Scientist: How does a small helical protein hold on to strands and loops where aromatic rings, charged side chains and backbone groups lie side by side? That is the problem this site on the penicillinase repressor poses for an 86-residue minibinder.

The target sequence is: MVEHLTKSELAIMEVMWDQEDALTATEIIKVSGDKEWKNSSVHLLVNALLEKKFIEVVGFKKTTKNYARTFKPTMTREQYLTRKVLGHMQPEEKMNIYKKLLKEIDDPESLRDIKRNIDARLKVLANQ

The starting binder is: SPRARRERSLTRREVLEVIRRVRRALPDSPRLQARARRLGEGLEAAGGDPEDKVDWTGADFLQYLANIDPRSRGIHERIIDEVLAQ

Predicted structure:
């Protein structure tokens, strides 16, 4: 099962998923504009997310006298939500949800794109 | 103790030296090579004083390397400890 994120940990992930660029811990605080957590709490939350492998170090930004690590998420928001929602479901429940989601798609090109992805996936599985 | 020494922040020089030694010690680890190369090139390109602190302890850097290449944890640990002892 997907490891649980606390409310504060998820809030950091939401900030990071909204940004295209890798962020330092200071930039996470700045971009959030939120005073719900203190600066020292951000460092603890970043360390927890690193331990849980939800974020990773990807580089550095030079400050006046120091280099700060920059971080990116290891998965997209969509990947996280998919694992969280579907990871507990029985196969029958998953199939039922897939069928209902497909019926809500009104754009034929979107359906064709989904079909192409299904075909590609079937090809991968046939070669195992 | 080596564990206590890992709790201090690394300098720019020390991070680059660990990267250099790890890349030499483990030439056949492609994921490690790619990640270490990018970090080193980025840190070199940013410039700066070799003694400037990086917001990264020896313990944090060891965990980063172990997450990429867990089979070589002992090698990473030895290299980091040697660099910190300088």
């Amino acid at each position: 099962m997907v490891e649980h994120l606390t409310k504060s940990e998820l809030a950091i992930m939401e900030v990071m998923w909204d940004q295209e660029d890798a962020l330092t811990a200071t930039e996470i605080i700045k971009v959030s504009g939120d005073k719900e957590w203190k600066n020292s709490s951000v460092h603890l939350l970043v360390n927890a997310l690193l331990e849980k492998k939800f974020i990773e170090v990807v580089g550095f930004k030079k400050t006046t006298k120091n280099y700060a690590r920059t971080f990116k998420p290891t998965m997209t928001r969509e990947q996280y939500l998919t694992r969280k929602v579907l990871g507990h479901m029985q196969p029958e429940e998953k199939m039922n949800i897939y069928k209902k989601l497909l019926k809500e798609i009104d754009d034929p090109e979107s359906l064709r794109d989904i079909k192409r992805n299904i075909d590609a996936r079937l090809k991968v599985l046939a070669n195992q | 103790s080596p564990r206590a020494r890992r709790e201090r922040s690394l300098t720019r020089r020390e991070v680059l030296e660990v990267i250099r030694r790890v890349r030499r010690a483990l030439p056949d680890s492609p994921r490690l090579q790619a990640r270490a190369r990018r970090l080193g090139e980025g840190l070199e390109a940013a410039g700066g004083d070799p003694e400037d602190k990086v917001d990264w302890t020896g313990a944090d850097f060891l965990q980063y390397l172990a997450n990429i290449d867990p089979r070589s944890r002992g090698i990473h640990e030895r290299i980091i400890d040697e660099v910190l002892a300088q």

Colleague: Every structure and outcome here is predicted, with no binding measurements behind it. Each step makes substitutions in the template, the best design so far, and is compared with it.

Scientist: Take G47M+D55Y, in a binder loop. Both old residues hydrogen-bond through their backbones to target Tyr67, and Asp55 also to target Arg69. Tell me if the pair compromises predicted binding.

Colleague: Yes, predicted binding is severely compromised. No reliable bound arrangement emerges, so there are no new contacts to read, and neither substitution can be blamed alone.

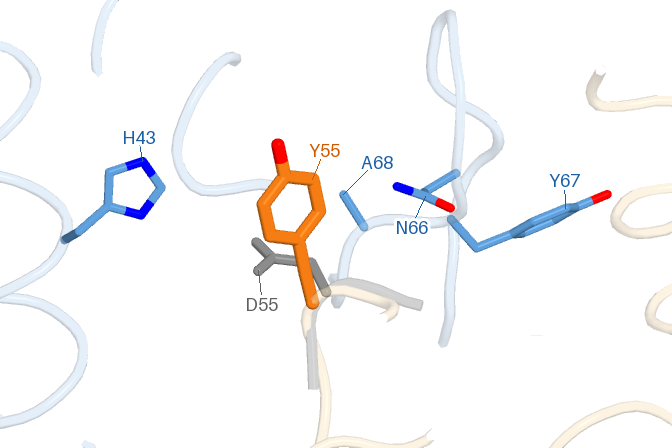
D55Y beside target His43, Asn66, Tyr67 and Ala68, with the old side chain gray, the new one orange and target residues blue. These views use one predicted model apiece and draw its polar contacts as dashes; the text follows the consensus of the predictions, so the two can differ.

Scientist: In that loop, binder Lys53 pairs backbone to backbone with target Tyr67. Tell me what K53T does to computed affinity.

Colleague: It leaves computed affinity about unchanged, so Lys53 stays. Threonine keeps the pairing and hydrogen-bonds to target Asn66, while binder Ala46 meets Tyr67. The backbone probably matters more here than the side chain.

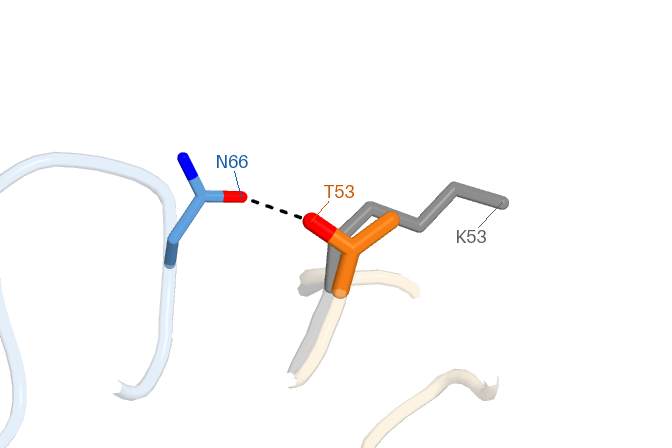
K53T with target Asn66.

Scientist: Binder Gly42, in helix 3, has no steady contact with the target. Would G42S strengthen the modelled grip?

Colleague: Yes, it strengthens modelled binding and enters the template. Ser42 rests against target Gly59 and hydrogen-bonds to the backbone of target Phe60, while binder Ala46 gains contact with target Tyr67. A small hydroxyl group seems well suited to reaching the strand, and replacing glycine may also steady the helix.

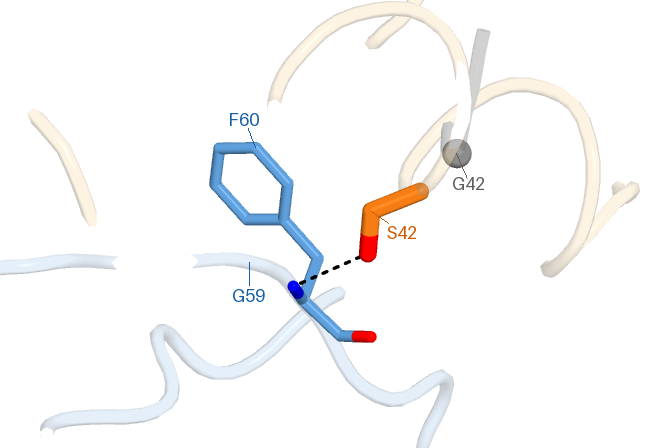
G42S with target Gly59 and Phe60.

Scientist: A turn earlier, binder Leu39 lies against target Val58 and Phe60. How does the L39M variant stack up against the template?

Colleague: Behind it on predicted binding. Methionine keeps Phe60 but touches target Val57 in place of Val58. That exchange doesn't explain the drop, though ordering a more flexible side chain may carry a cost.

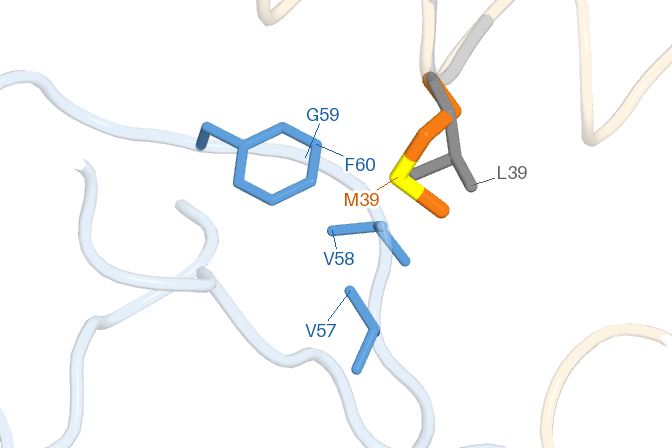
L39M with target Val57, Val58, Gly59 and Phe60.

Scientist: L39E replaces the same leucine, on target Val58 and Phe60, with an acid. Tell me if it compromises binding in the model.

Colleague: Yes, modelled binding suffers badly, and the binder cannot be placed with confidence. The likely cost is stripping water from a carboxylate against a nonpolar surface.

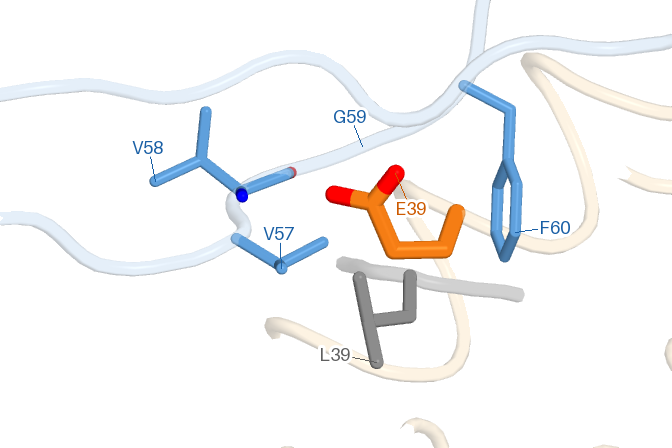
L39E with target Val57 through Phe60.

Scientist: Binder Leu43 in helix 3 and Val54 in the loop both press on target Phe60 and Tyr67. What does L43E+V54N do to predicted affinity?

Colleague: It lowers predicted affinity sharply, leaving no trustworthy complex. Polar groups presumably make poor replacements for hydrocarbon against those rings, although the two effects can't be separated.

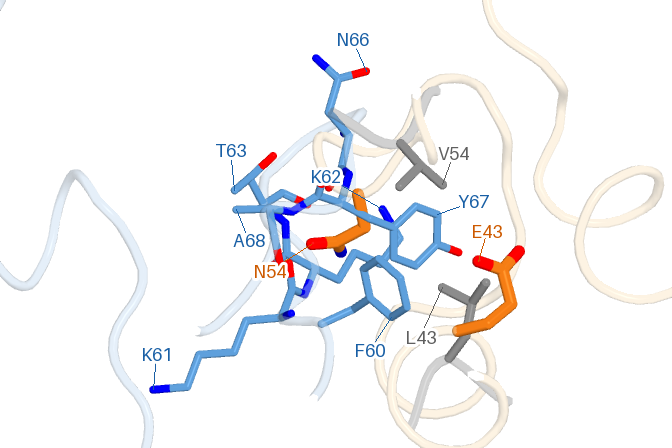
L43E+V54N laid onto the earlier design's pose, near target residues including Phe60 and Tyr67.

Scientist: Would L43W, replacing that leucine against target Phe60 and Tyr67 with an aromatic residue, strengthen the predicted grip?

Colleague: No, the predicted grip weakens. Trp43 still touches both rings, but binder Leu39 loses target Val58. The bulky indole may nudge the helix out of its close fit.

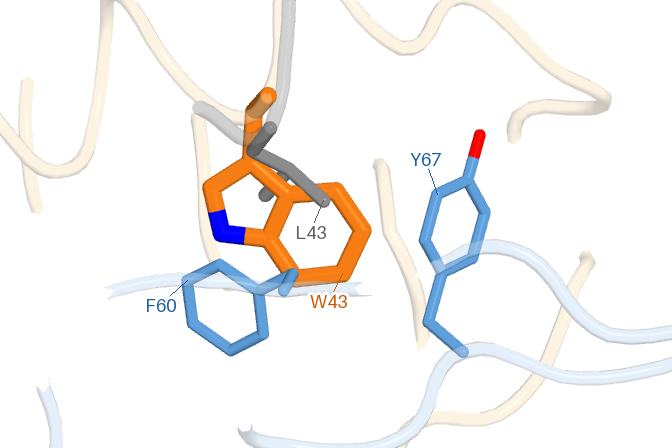
L43W with target Phe60 and Tyr67.

Scientist: In the binder loop, Val54 touches target Phe60 and Tyr67, while Trp56 touches target Val57, Phe60 and Arg69. How does V54Y+W56Y compare with the template?

Colleague: Far behind on computed binding, with no dependable placement on the target. Tyrosine could crowd the valine's space, cover less surface than tryptophan, or both.

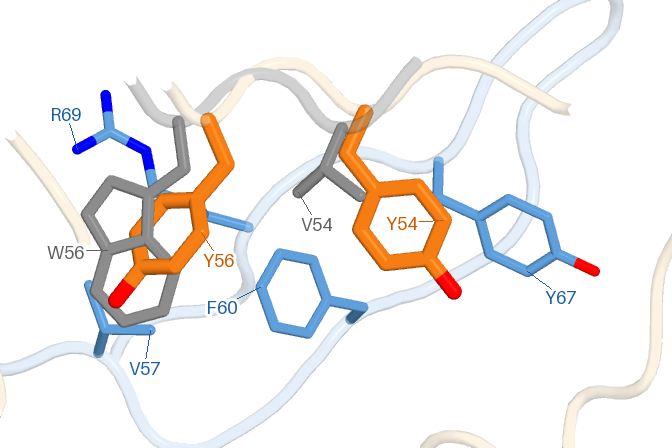
V54Y+W56Y with target Val57, Phe60, Tyr67 and Arg69.

Scientist: Binder loop residue Asp52 forms a salt bridge with target Lys62 and touches target Tyr67. Tell me if D52M compromises predicted binding.

Colleague: It doesn't; predicted binding strengthens, and Met52 joins the template. It lies along target Lys62, Lys65, Asn66 and Tyr67. Lysines have long hydrocarbon stems, so this packing plausibly outweighs losing both the salt bridge and binder Arg12's hydrogen bond to Tyr67.

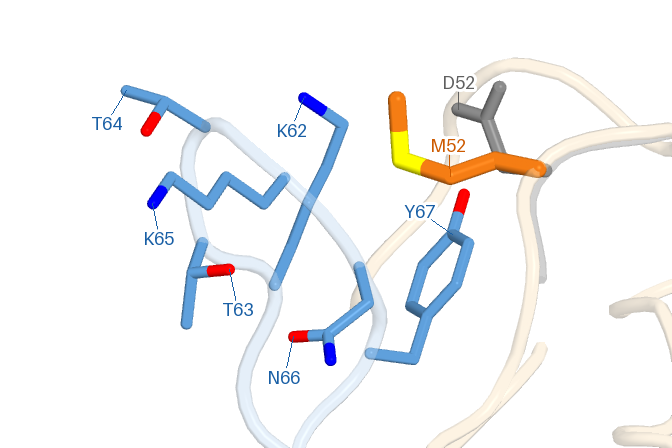
D52M with target Lys62 through Tyr67.

Scientist: Binder Arg38 in helix 3 only grazes target Val58, while the backbone of binder Gly47 hydrogen-bonds to target Tyr67. Tell me what R38T+G47N does to expected affinity.

Colleague: Expected affinity stays about the same, and neither is kept. Thr38 still grazes Val58, and binder Asn47 merely brushes target Lys62 and Tyr67. Binder Gly48 takes up a backbone hydrogen bond to Tyr67, which may compensate.

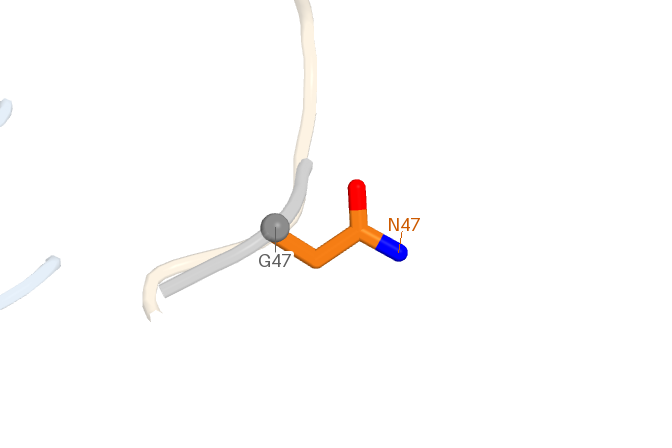
G47N, with no target residue close enough to draw.

Scientist: Binder Leu39 sits on target Val58 and Phe60, and binder Gly48, in the loop, hardly reaches target Lys62 and Tyr67. Would L39V+G48D strengthen the modelled grip?

Colleague: Yes, modelled binding strengthens, and both carry forward. Val39 keeps only Val58, while Asp48 takes over from binder Gly47 in hydrogen-bonding to Tyr67 through its backbone. Binder Ala46 gains target Phe60 and Lys61. The loop and helix end may settle more favorably, but neither substitution earns the credit alone.

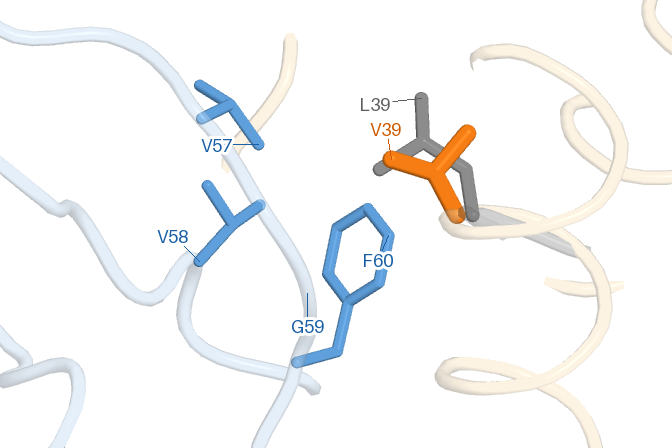
L39V with target Val57 through Phe60.

Scientist: Binder Val39 now touches target Val58, and binder Asp60 in helix 4 just skims target Arg69. How does V39L+D60E stack up?

Colleague: Ahead on predicted binding, so it becomes the template. Leu39 contacts target Val57 and Phe60, and Glu60 lies against and hydrogen-bonds to target His43 and Asn47. Binder Arg35 and Tyr64 add contacts with target Glu56, and binder Asp49 with target Tyr67, while binder Ala46 leaves target Lys61. Glutamate's longer reach and leucine's cover of Phe60 may both contribute.

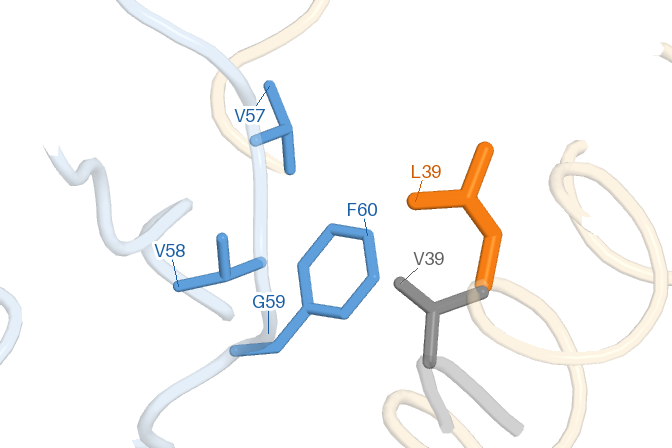
V39L with target Val57 through Phe60.

Scientist: Binder Arg35, in helix 3, rests on target Glu56 in a salt bridge and hydrogen-bonds to target Val57's backbone. Tell me if R35E compromises computed binding.

Colleague: No, computed binding is essentially intact, though the template keeps arginine. Glu35 makes no lasting contact, and binder Tyr64 loses Glu56. However, binder Arg38 and Tyr64 now hydrogen-bond to Val57's backbone, so neighbors appear able to fill in.

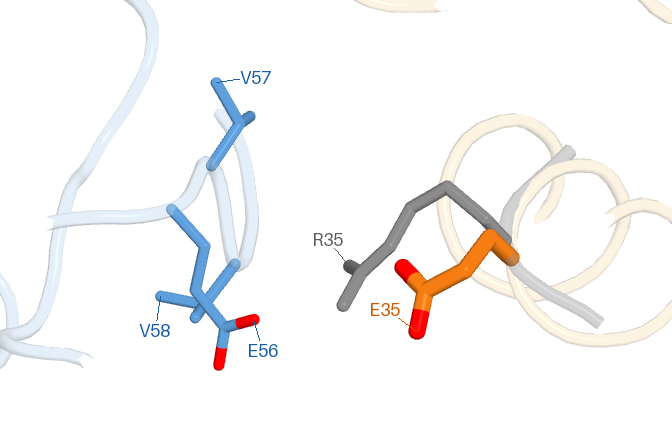
R35E with target Glu56, Val57 and Val58.

Scientist: With binder Leu39 resting on target Val57 and Phe60, what does L39Y do to predicted affinity?

Colleague: Predicted affinity hardly moves, and leucine stays. Tyr39 covers target Val57, Val58 and Phe60 and hydrogen-bonds to Val57's backbone. Binder Tyr64 loses its contacts with target Glu56, and binder Arg35 its packing there, so gains and losses may cancel.

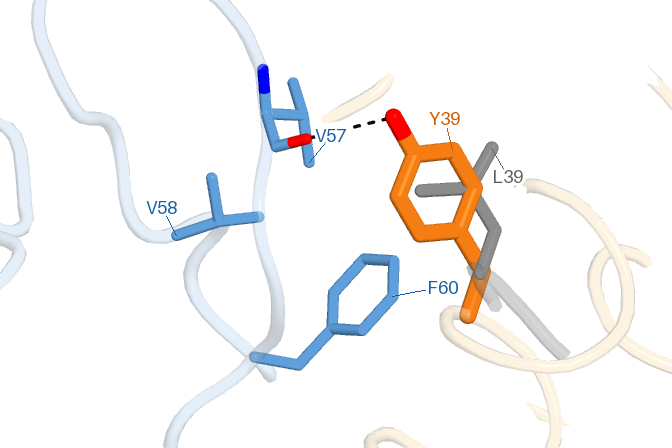
L39Y with target Val57, Val58 and Phe60.

Scientist: Binder Ala85, in helix 5, makes no consistent target contact. Would A85Q strengthen the modelled grip?

Colleague: No, modelled binding stays roughly where it is, and the template is unchanged. Glutamine finds no partner either, presumably because this position lies away from the interface.

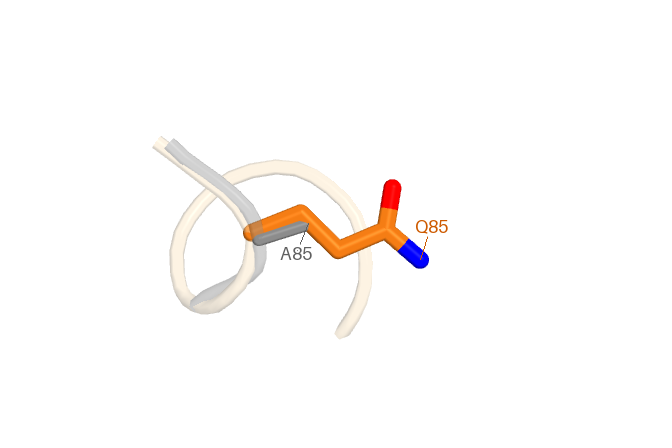
A85Q, with no target residue near enough to show.

Scientist: Binder Ala46, in helix 3, nestles against target Phe60 and Tyr67. How does A46T stack up against the template?

Colleague: Roughly level on predicted binding, so alanine remains. Threonine keeps both rings and adds target Lys61 and Lys62. There seems to be room for a slightly larger group, but the extra contact brings no clear benefit.

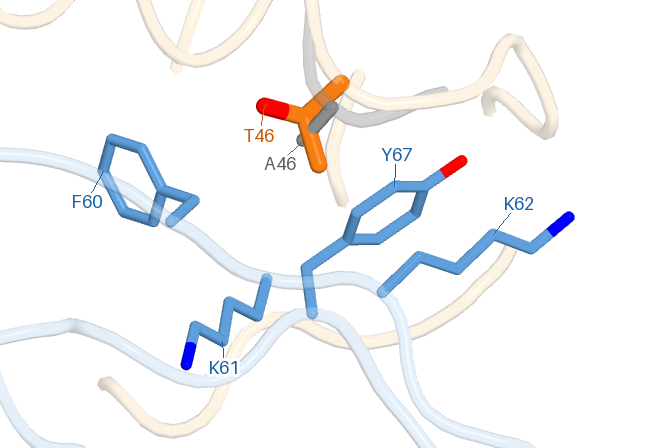
A46T with target Phe60, Lys61, Lys62 and Tyr67.

Scientist: Tell me if A46R, replacing the same alanine on target Phe60 and Tyr67, compromises expected binding.

Colleague: Yes, expected binding falls steeply. Arg46 holds no steady contact. Binder Asp48 trades its backbone hydrogen bond to Tyr67 for a side-chain one and forms a salt bridge with target Lys62. Binder Leu39 loses target Val57, and binder Arg35 its packing on target Glu56. A long, positive side chain probably cannot fit beside the rings and lysines, forcing the binder to shift.

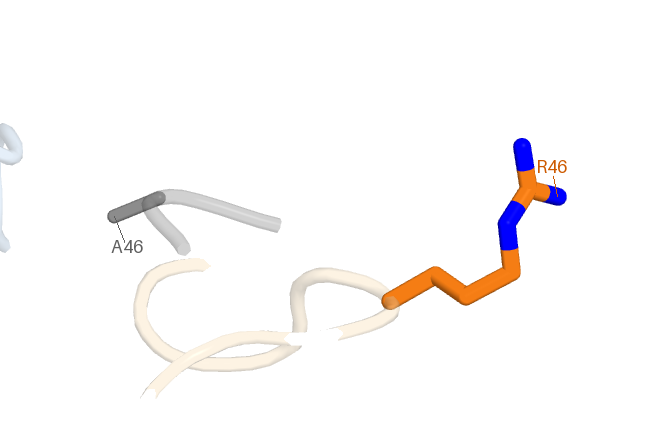
A46R, with the old binder laid onto the new pose and no target residue close enough to draw.

Scientist: Binder loop residue Asp55 pairs with target Tyr67's backbone, touches target Ala68, and holds target Arg69 through packing, hydrogen bonds and a salt bridge. Tell me what D55P does to computed affinity.

Colleague: It lowers computed affinity greatly. Proline touches target Phe60, Tyr67, Ala68 and Arg69 but makes none of those polar bonds. Among other shifts, binder Leu39 loses target Val57, binder Ala46 loses Phe60, and binder Asp48 loses its backbone bond to Tyr67. Proline lacks both an amide hydrogen and a charge, which likely explains the loss.

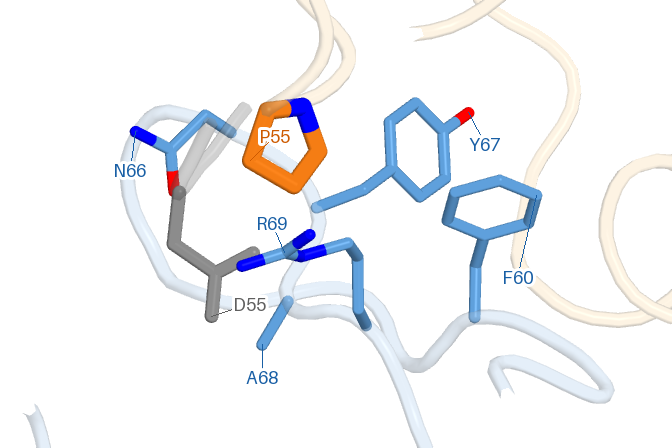
D55P with target Phe60 and Asn66 through Arg69.

Scientist: Which design is best overall?

Colleague: The one carrying G42S+G48D+D52M+D60E. It is predicted to bind far better than the start, and its interface is modelled with confidence.

Its sequence is: SPRARRERSLTRREVLEVIRRVRRALPDSPRLQARARRLGESLEAAGDDPEMKVDWTGAEFLQYLANIDPRSRGIHERIIDEVLAQ

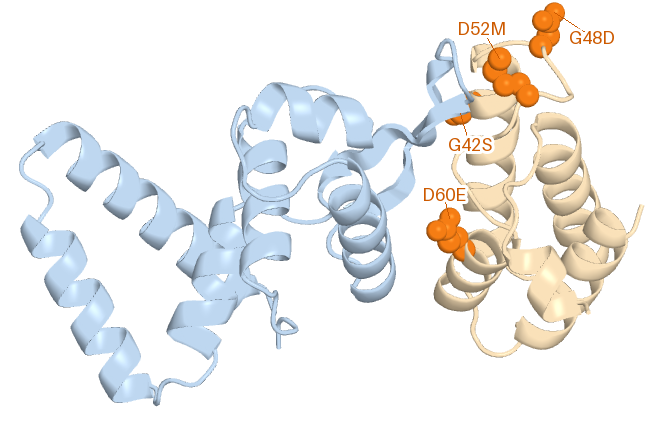
The whole final complex, with the target pale blue, the binder pale orange and side chains that differ from the start as orange spheres.

Scientist: So what does this target want from a binder?

Colleague: The predictions favor a close-fitting nonpolar surface over target Val57, Phe60 and Tyr67, supplied by binder Leu39, Leu43, Ala46, Val54 and Trp56, though the last two are changed only in paired substitutions. Position 39 takes leucine or tyrosine, 43 prefers leucine to tryptophan, and 46 suits something small, such as alanine or threonine. Binder positions 53 and 55 pair with Tyr67's backbone, with aspartate at 55 also engaging target Arg69.

Around that center, they favor binder methionine at 52, along the target's lysines, and serine at 42, although its contacts are not evident in the final complex. Binder Asp48 and Glu60 belong to favored pairs, so their separate worth is unknown. Binder Arg35's salt bridge appears dispensable. The predictions argue against glutamate or methionine at binder position 39, tryptophan's bulk at 43, polar residues at 43 and 54 together, arginine at 46 and proline at 55.